# Fitting a nanobody to a CsgD family regulator

A protein surface that mixes nonpolar and charged side chains poses two chemical problems at once. A binder must fit closely against the nonpolar groups, and it must compensate any charges that it pulls away from water. The largely helical site considered here, on a DNA-binding CsgD family transcriptional regulator from Rhizobiaceae, presented both problems.

Target sequence: MSPTDSQFRHRRNSAAPDLSAIELRCLALAAEGRTPGQIVLETDLPLPRVAEALSGAMEKLEARNITGAVSRAALLKLI

Starting nanobody (VHH) sequence: QVQLQESGGGLVQPGGSLRLSCAASGTFARLYSVGWYRQAPGKERELVASITISGRTKYAESVEGRFTISRDNVKNTLYLQMNSLKPEDTAMYYCRDDIFGSWGQGTQVTVSS

All structures were computed, and each effect described rests on a model's assessment of the predicted interface, with nothing measured. Each variant was made from, and compared with, the best design so far, called the reference. Residues are numbered sequentially along each chain, without an antibody numbering scheme.

## CDR2 and CDR1 along the target helix

The S54D variant's predicted affinity for the target was lower than that of the starting design, which remained the reference. Binder S54, in CDR2, had made both a backbone and a side-chain hydrogen bond to target E59. With aspartate there, the nanobody could not be placed reliably. A likely reason is that a hydroxyl able to donate a hydrogen bond had given way to a negative charge facing another.

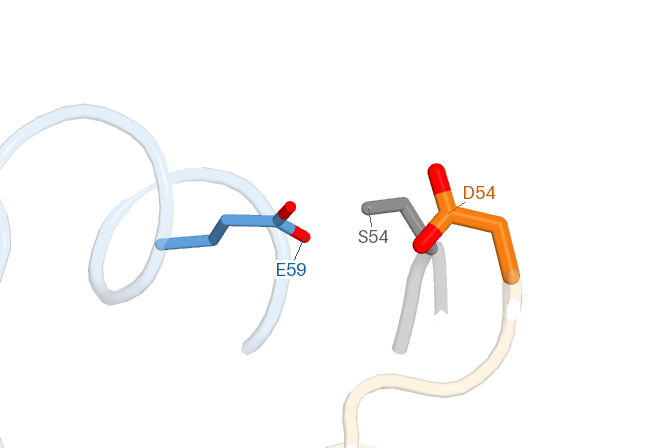
S54D overlaid on the earlier design's pose, with the old side chain in gray, the new one in orange and target E59 in blue. Only one of the repeated predictions is pictured each time, with dashes for its possible hydrogen bonds; only those that persist from model to model count as bonds in the text.

The binder with S33T was predicted to underperform the reference. Its original serine, in CDR1, had only grazed target S55 and M58, yet the threonine variant had no dependable binding geometry. Threonine's extra methyl group may have crowded the site or altered the loop, but such faint contacts did not establish a cause.

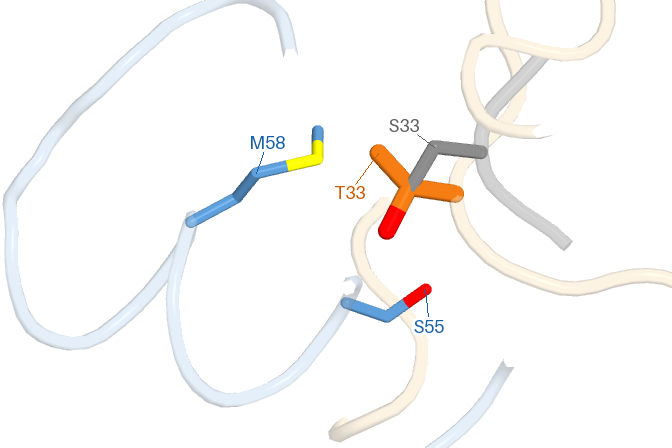
S33T beside target S55 and M58.

## CDR3 around target M58

D98R yielded a binder expected to grip the target less firmly than the reference did. Binder D98 had lain in marginal contact with target M58 and R64, and the model found no convincing complex after the substitution. Reversing the charge would have put one arginine near another, a plausible source of repulsion.

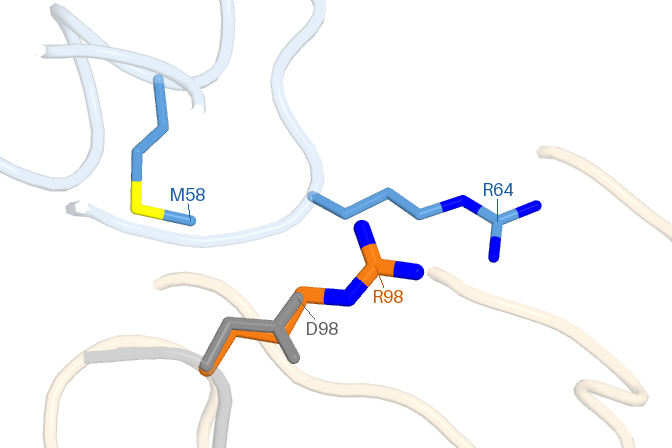
D98R with target M58 and R64.

For D98T, the computed change in binding was a decrease. Threonine is small and neutral, but it too left the binder's placement uncertain. Repulsion therefore could not explain both results. Together they suggested that the aspartate itself was useful, perhaps because its negative charge complemented target R64 even without close contact.

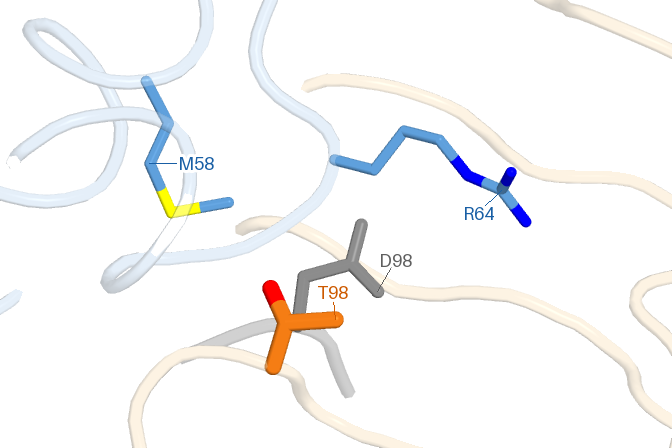
D98T with target M58 and R64.

I99M was evaluated for its effect on binding, and the prediction was unfavorable. Binder I99 had rested against target A51, L54, S55 and M58, whereas the methionine variant gave no trustworthy arrangement. Both side chains are hydrophobic, so shape probably mattered: a longer, flexible, unbranched chain need not fit where a branched one does. The starting design was still the reference.

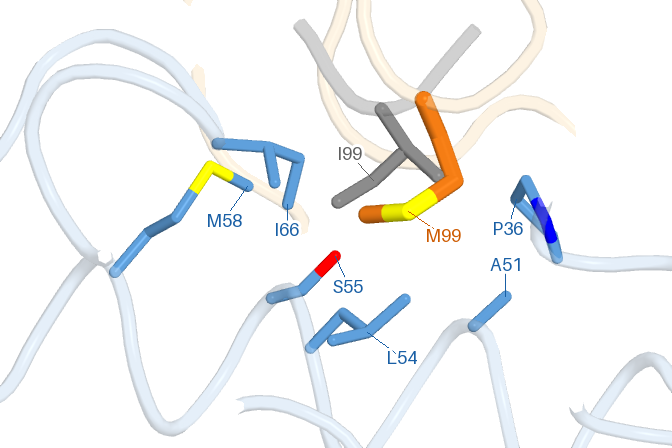
I99M among target P36, A51, L54, S55, M58 and I66.

## The nonpolar patch and the acidic end of the helix

When the binder was modified through F28M, its predicted affinity held roughly steady. In CDR1, methionine lay against target L47 and P48 just as phenylalanine had. This patch apparently accepted a sizable nonpolar side chain without requiring an aromatic ring. With no clear advantage, the substitution was not carried forward.

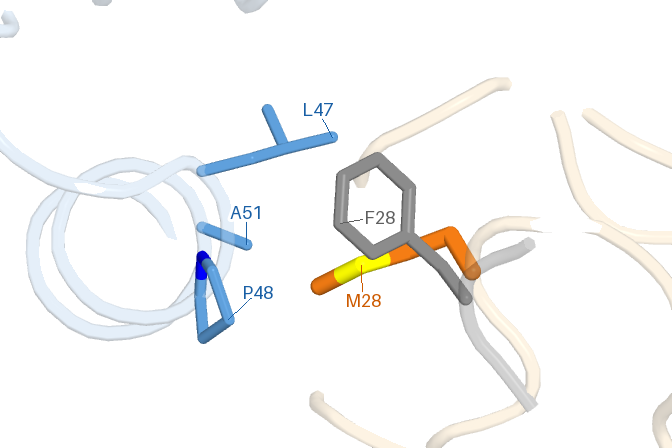
F28M beside target L47, P48 and A51.

The T52K variant's affinity, as modelled, was far higher than that of the reference. Binder T52, in CDR2, had both touched target E59 and hydrogen-bonded to it. Lysine kept the contact without the hydrogen bond, while binder F28 gained a contact with target A51. A positive charge near the glutamate may have helped, although no salt bridge appeared and the contacts alone did not explain so large a gain. This variant became the reference.

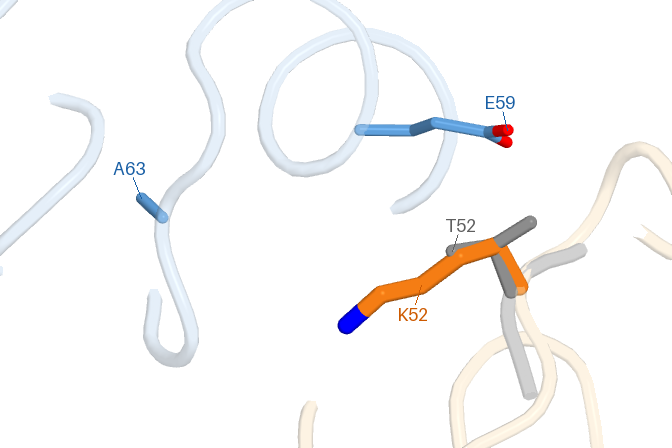
T52K with target E59 and A63.

The binder with F28V fell short of the new reference in predicted binding. Phenylalanine had covered target L47, P48 and A51, but valine reached only L47. Elsewhere, binder Y32 gained a hydrogen bond to the backbone of target P48 and a contact with target S55, and binder I53 gained a backbone hydrogen bond to target E59. Binder D98 lost its contact with target R64. Considering the earlier tolerance of methionine, valine was probably too short to span the patch, and F28 stayed.

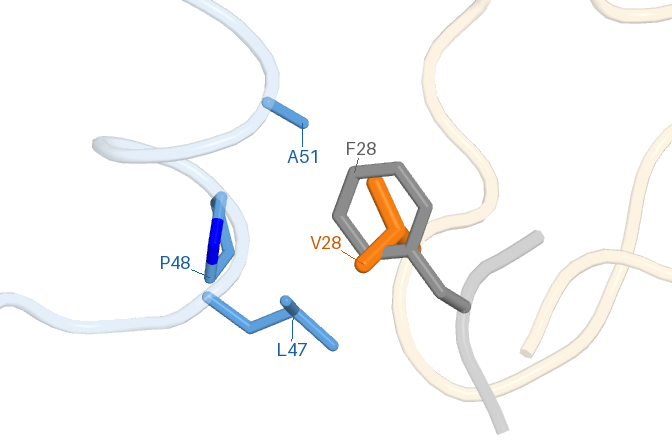
F28V beside target L47, P48 and A51.

## The three loops across the helix face

Y32K/S33T/R96W yielded a binder predicted to hold the target far less firmly. In the reference, binder Y32 had leaned on target A51 and E52, binder S33 had brushed target S55 and M58, and binder R96, in CDR3, had hydrogen-bonded to the backbone of target R64. No reliable complex emerged for the variant. Losing an aromatic surface or a well-placed hydrogen bond could each have been costly, and S33T had been unfavorable alone, but their shares could not be separated.

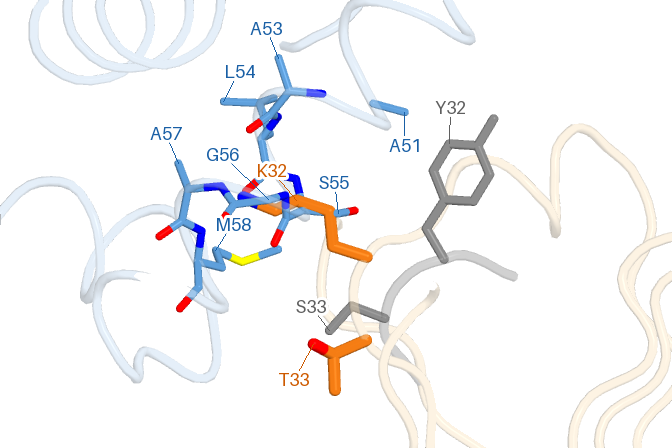
Y32K and S33T overlaid on the earlier design's pose, near target residues including A51, S55 and M58.

For I53L, the predicted change in binding was a large decrease. Binder I53, in CDR2, had nestled against target E52 and S55, and leucine left the model without a credible placement. The two residues are isomers that differ in where the side chain branches. Their different outcomes suggested that the contact, or the loop supporting it, depended on precise shape.

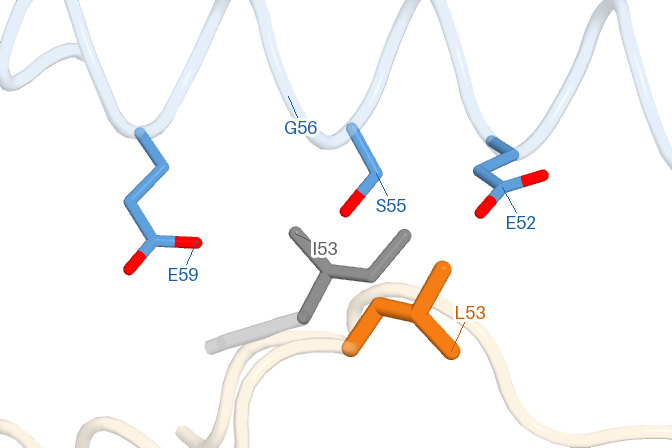
I53L among target E52, S55, G56 and E59.

K52D was assessed next, and its computed effect on binding was strongly unfavorable. The binder's lysine had lain against target E59, whereas the aspartate variant could not be positioned with confidence. As with S54D, the substitution would have brought a carboxylate close to that glutamate, making charge repulsion a reasonable explanation.

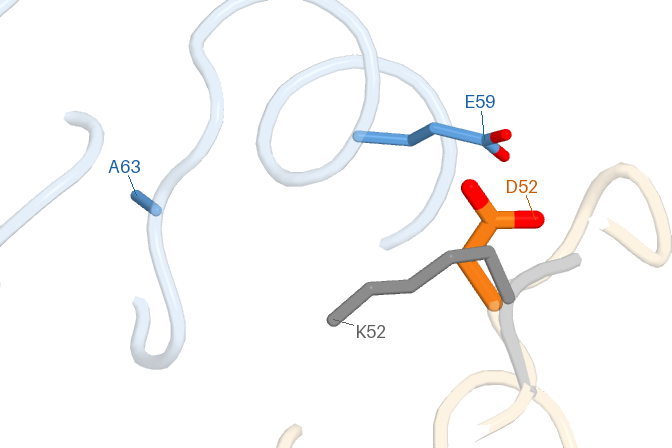
K52D overlaid on the earlier design's pose, with target E59 and A63.

With the substitutions R30K/S33T/I99N, the binder's expected affinity fell sharply. Binder R30, in CDR1, had contacted target P48, binder S33 had lightly touched target S55 and M58, and binder I99 had covered target L54, S55 and M58. The variant's contacts were too uncertain to describe. Burying a polar amide in place of isoleucine may have been costly, but the two accompanying substitutions prevented assigning the loss to I99N.

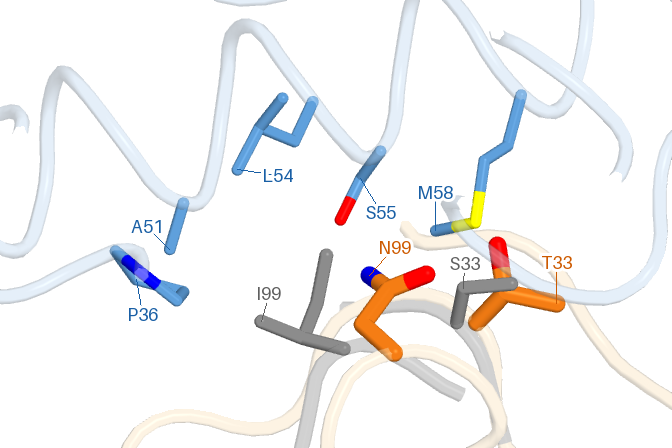
I99N and S33T overlaid on the earlier design's pose, near target residues including L54, S55 and M58.

The I53R variant's predicted affinity was far lower than that of the reference. Because binder I53 had contacted target E52 as well as S55, arginine could in principle have found an acidic partner, yet no well-defined complex resulted. Together with I53L, this suggested that fit mattered more here than an opportunity for charge pairing. The reference still carried T52K alone.

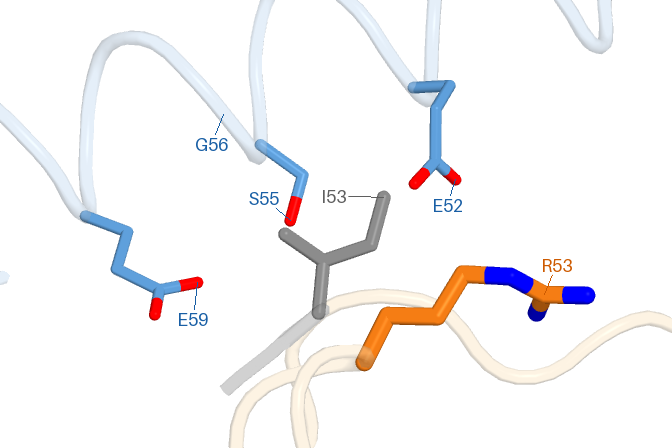
I53R among target E52, S55, G56 and E59.

## The target loop from E62 to N65

The binder with K52Y was predicted to outbind the reference by a wide margin. Lysine had contacted only target E59. Tyrosine kept that contact, lay against target R64 and also hydrogen-bonded to it. Elsewhere in CDR2, binder R56 and K58 each gained a salt bridge to target E62.

A positive charge was thus unnecessary at binder position 52. Tyrosine's broad ring and polar hydroxyl apparently suited the junction of helix and loop, and may have settled CDR2 where its other basic residues could find a partner. This variant became the reference.

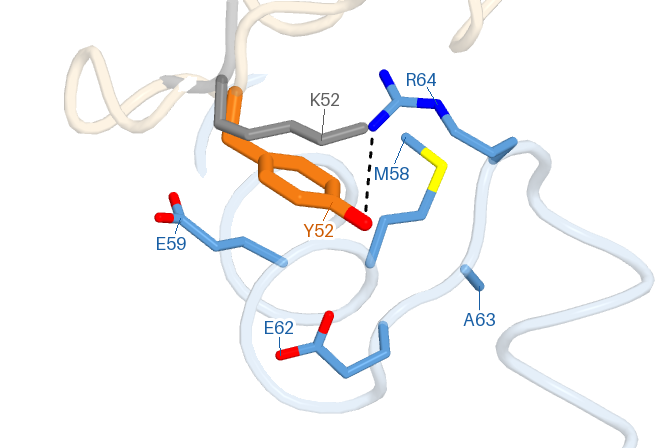
K52Y with target M58, E59, E62, A63 and R64.

V34A/S50G/I99V yielded a binder expected to grip the target more firmly, and all three substitutions were carried forward. In CDR1, binder V34 had scarcely reached target R64, whereas A34 made a backbone hydrogen bond to it. In CDR2, binder S50 had hydrogen-bonded to the same arginine, which G50 only skimmed. In CDR3, V99 contacted target A51 in place of L54, S55 and M58.

Each substitution made a side chain smaller, possibly letting the two surfaces seat differently around target R64. Valine also preserved the branching near the backbone that methionine and asparagine had lacked at binder position 99. None of the three was tried alone, so the gain belonged to the combination.

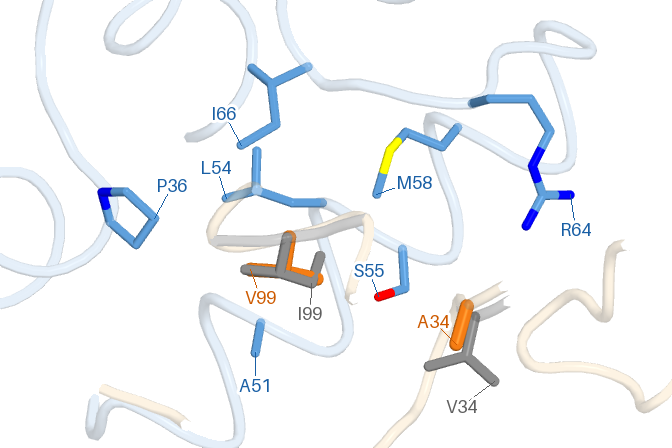
I99V and V34A with target residues including A51, L54, S55, M58 and R64.

For Y52W/I53V/S54V, the modelled change in binding was a steep decrease. Tryptophan kept tyrosine's contacts with target E59 and R64, added M58 and E62, and hydrogen-bonded to the backbone of target A63. Binder V53 retained target S55, lost E52 and made a backbone hydrogen bond to E59. Binder V54 touched target E59 and kept the backbone hydrogen bond, but lacked the one made by serine's hydroxyl.

Two salt bridges also disappeared, from binder R56 to target E59 and from binder K58 to target E62. Tryptophan's wider reach may have been outweighed by poorer pairing of these glutamates, although no single substitution could be blamed. The variant was set aside.

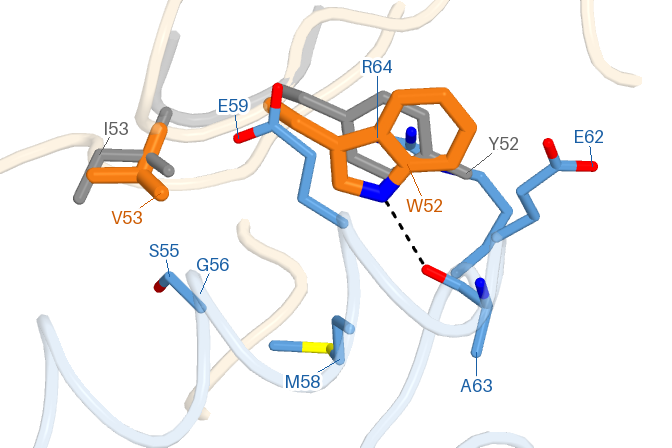
Y52W and I53V with target residues including S55, M58, E59, E62, A63 and R64.

## The interface as a whole

The best design carried V34A/S50G/T52Y/I99V relative to the starting nanobody. It was predicted to bind far better than the start, and its interface was modelled with confidence.

Final sequence: QVQLQESGGGLVQPGGSLRLSCAASGTFARLYSAGWYRQAPGKERELVAGIYISGRTKYAESVEGRFTISRDNVKNTLYLQMNSLKPEDTAMYYCRDDVFGSWGQGTQVTVSS

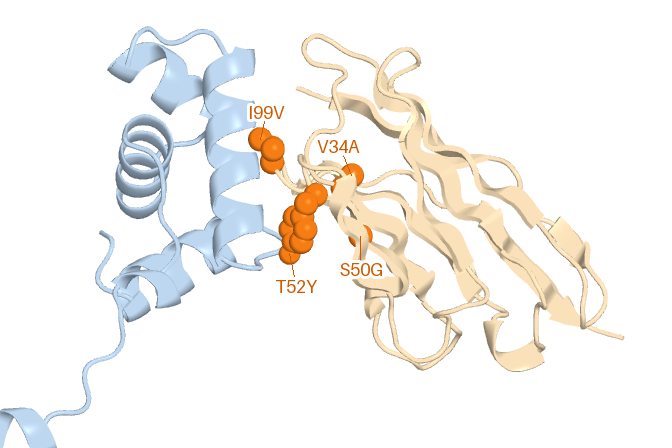
The final complex, with the target in pale blue, the binder in pale orange and side chains that differ from the start as orange spheres.

On the charged side of the site, the predictions favored tyrosine at binder position 52, spanning target E59 and R64, although its hydrogen bond to R64 did not persist in the final model. They favored polar partners for target E59 and E62, supplied by the hydroxyl of binder S54 and the positive charges of binder R56 and K58. Target R64 was held by a salt bridge from binder D98, hydrogen bonds from binder A34 and R96, and contact with the binder's framework L47. Small residues at binder positions 34 and 50 were favored as a set with V99.

Along the rest of the site, the predictions favored nonpolar side chains of particular shapes: phenylalanine or methionine at binder position 28, isoleucine at 53, and isoleucine or valine at 99. The aromatic binder residues Y32 and F100 completed this surface, though neither was varied alone. The predictions argued against acidic residues at binder positions 52 and 54, threonine at 33, a short side chain at 28, and the replacement of D98 or of I53, the latter even by its isomer leucine.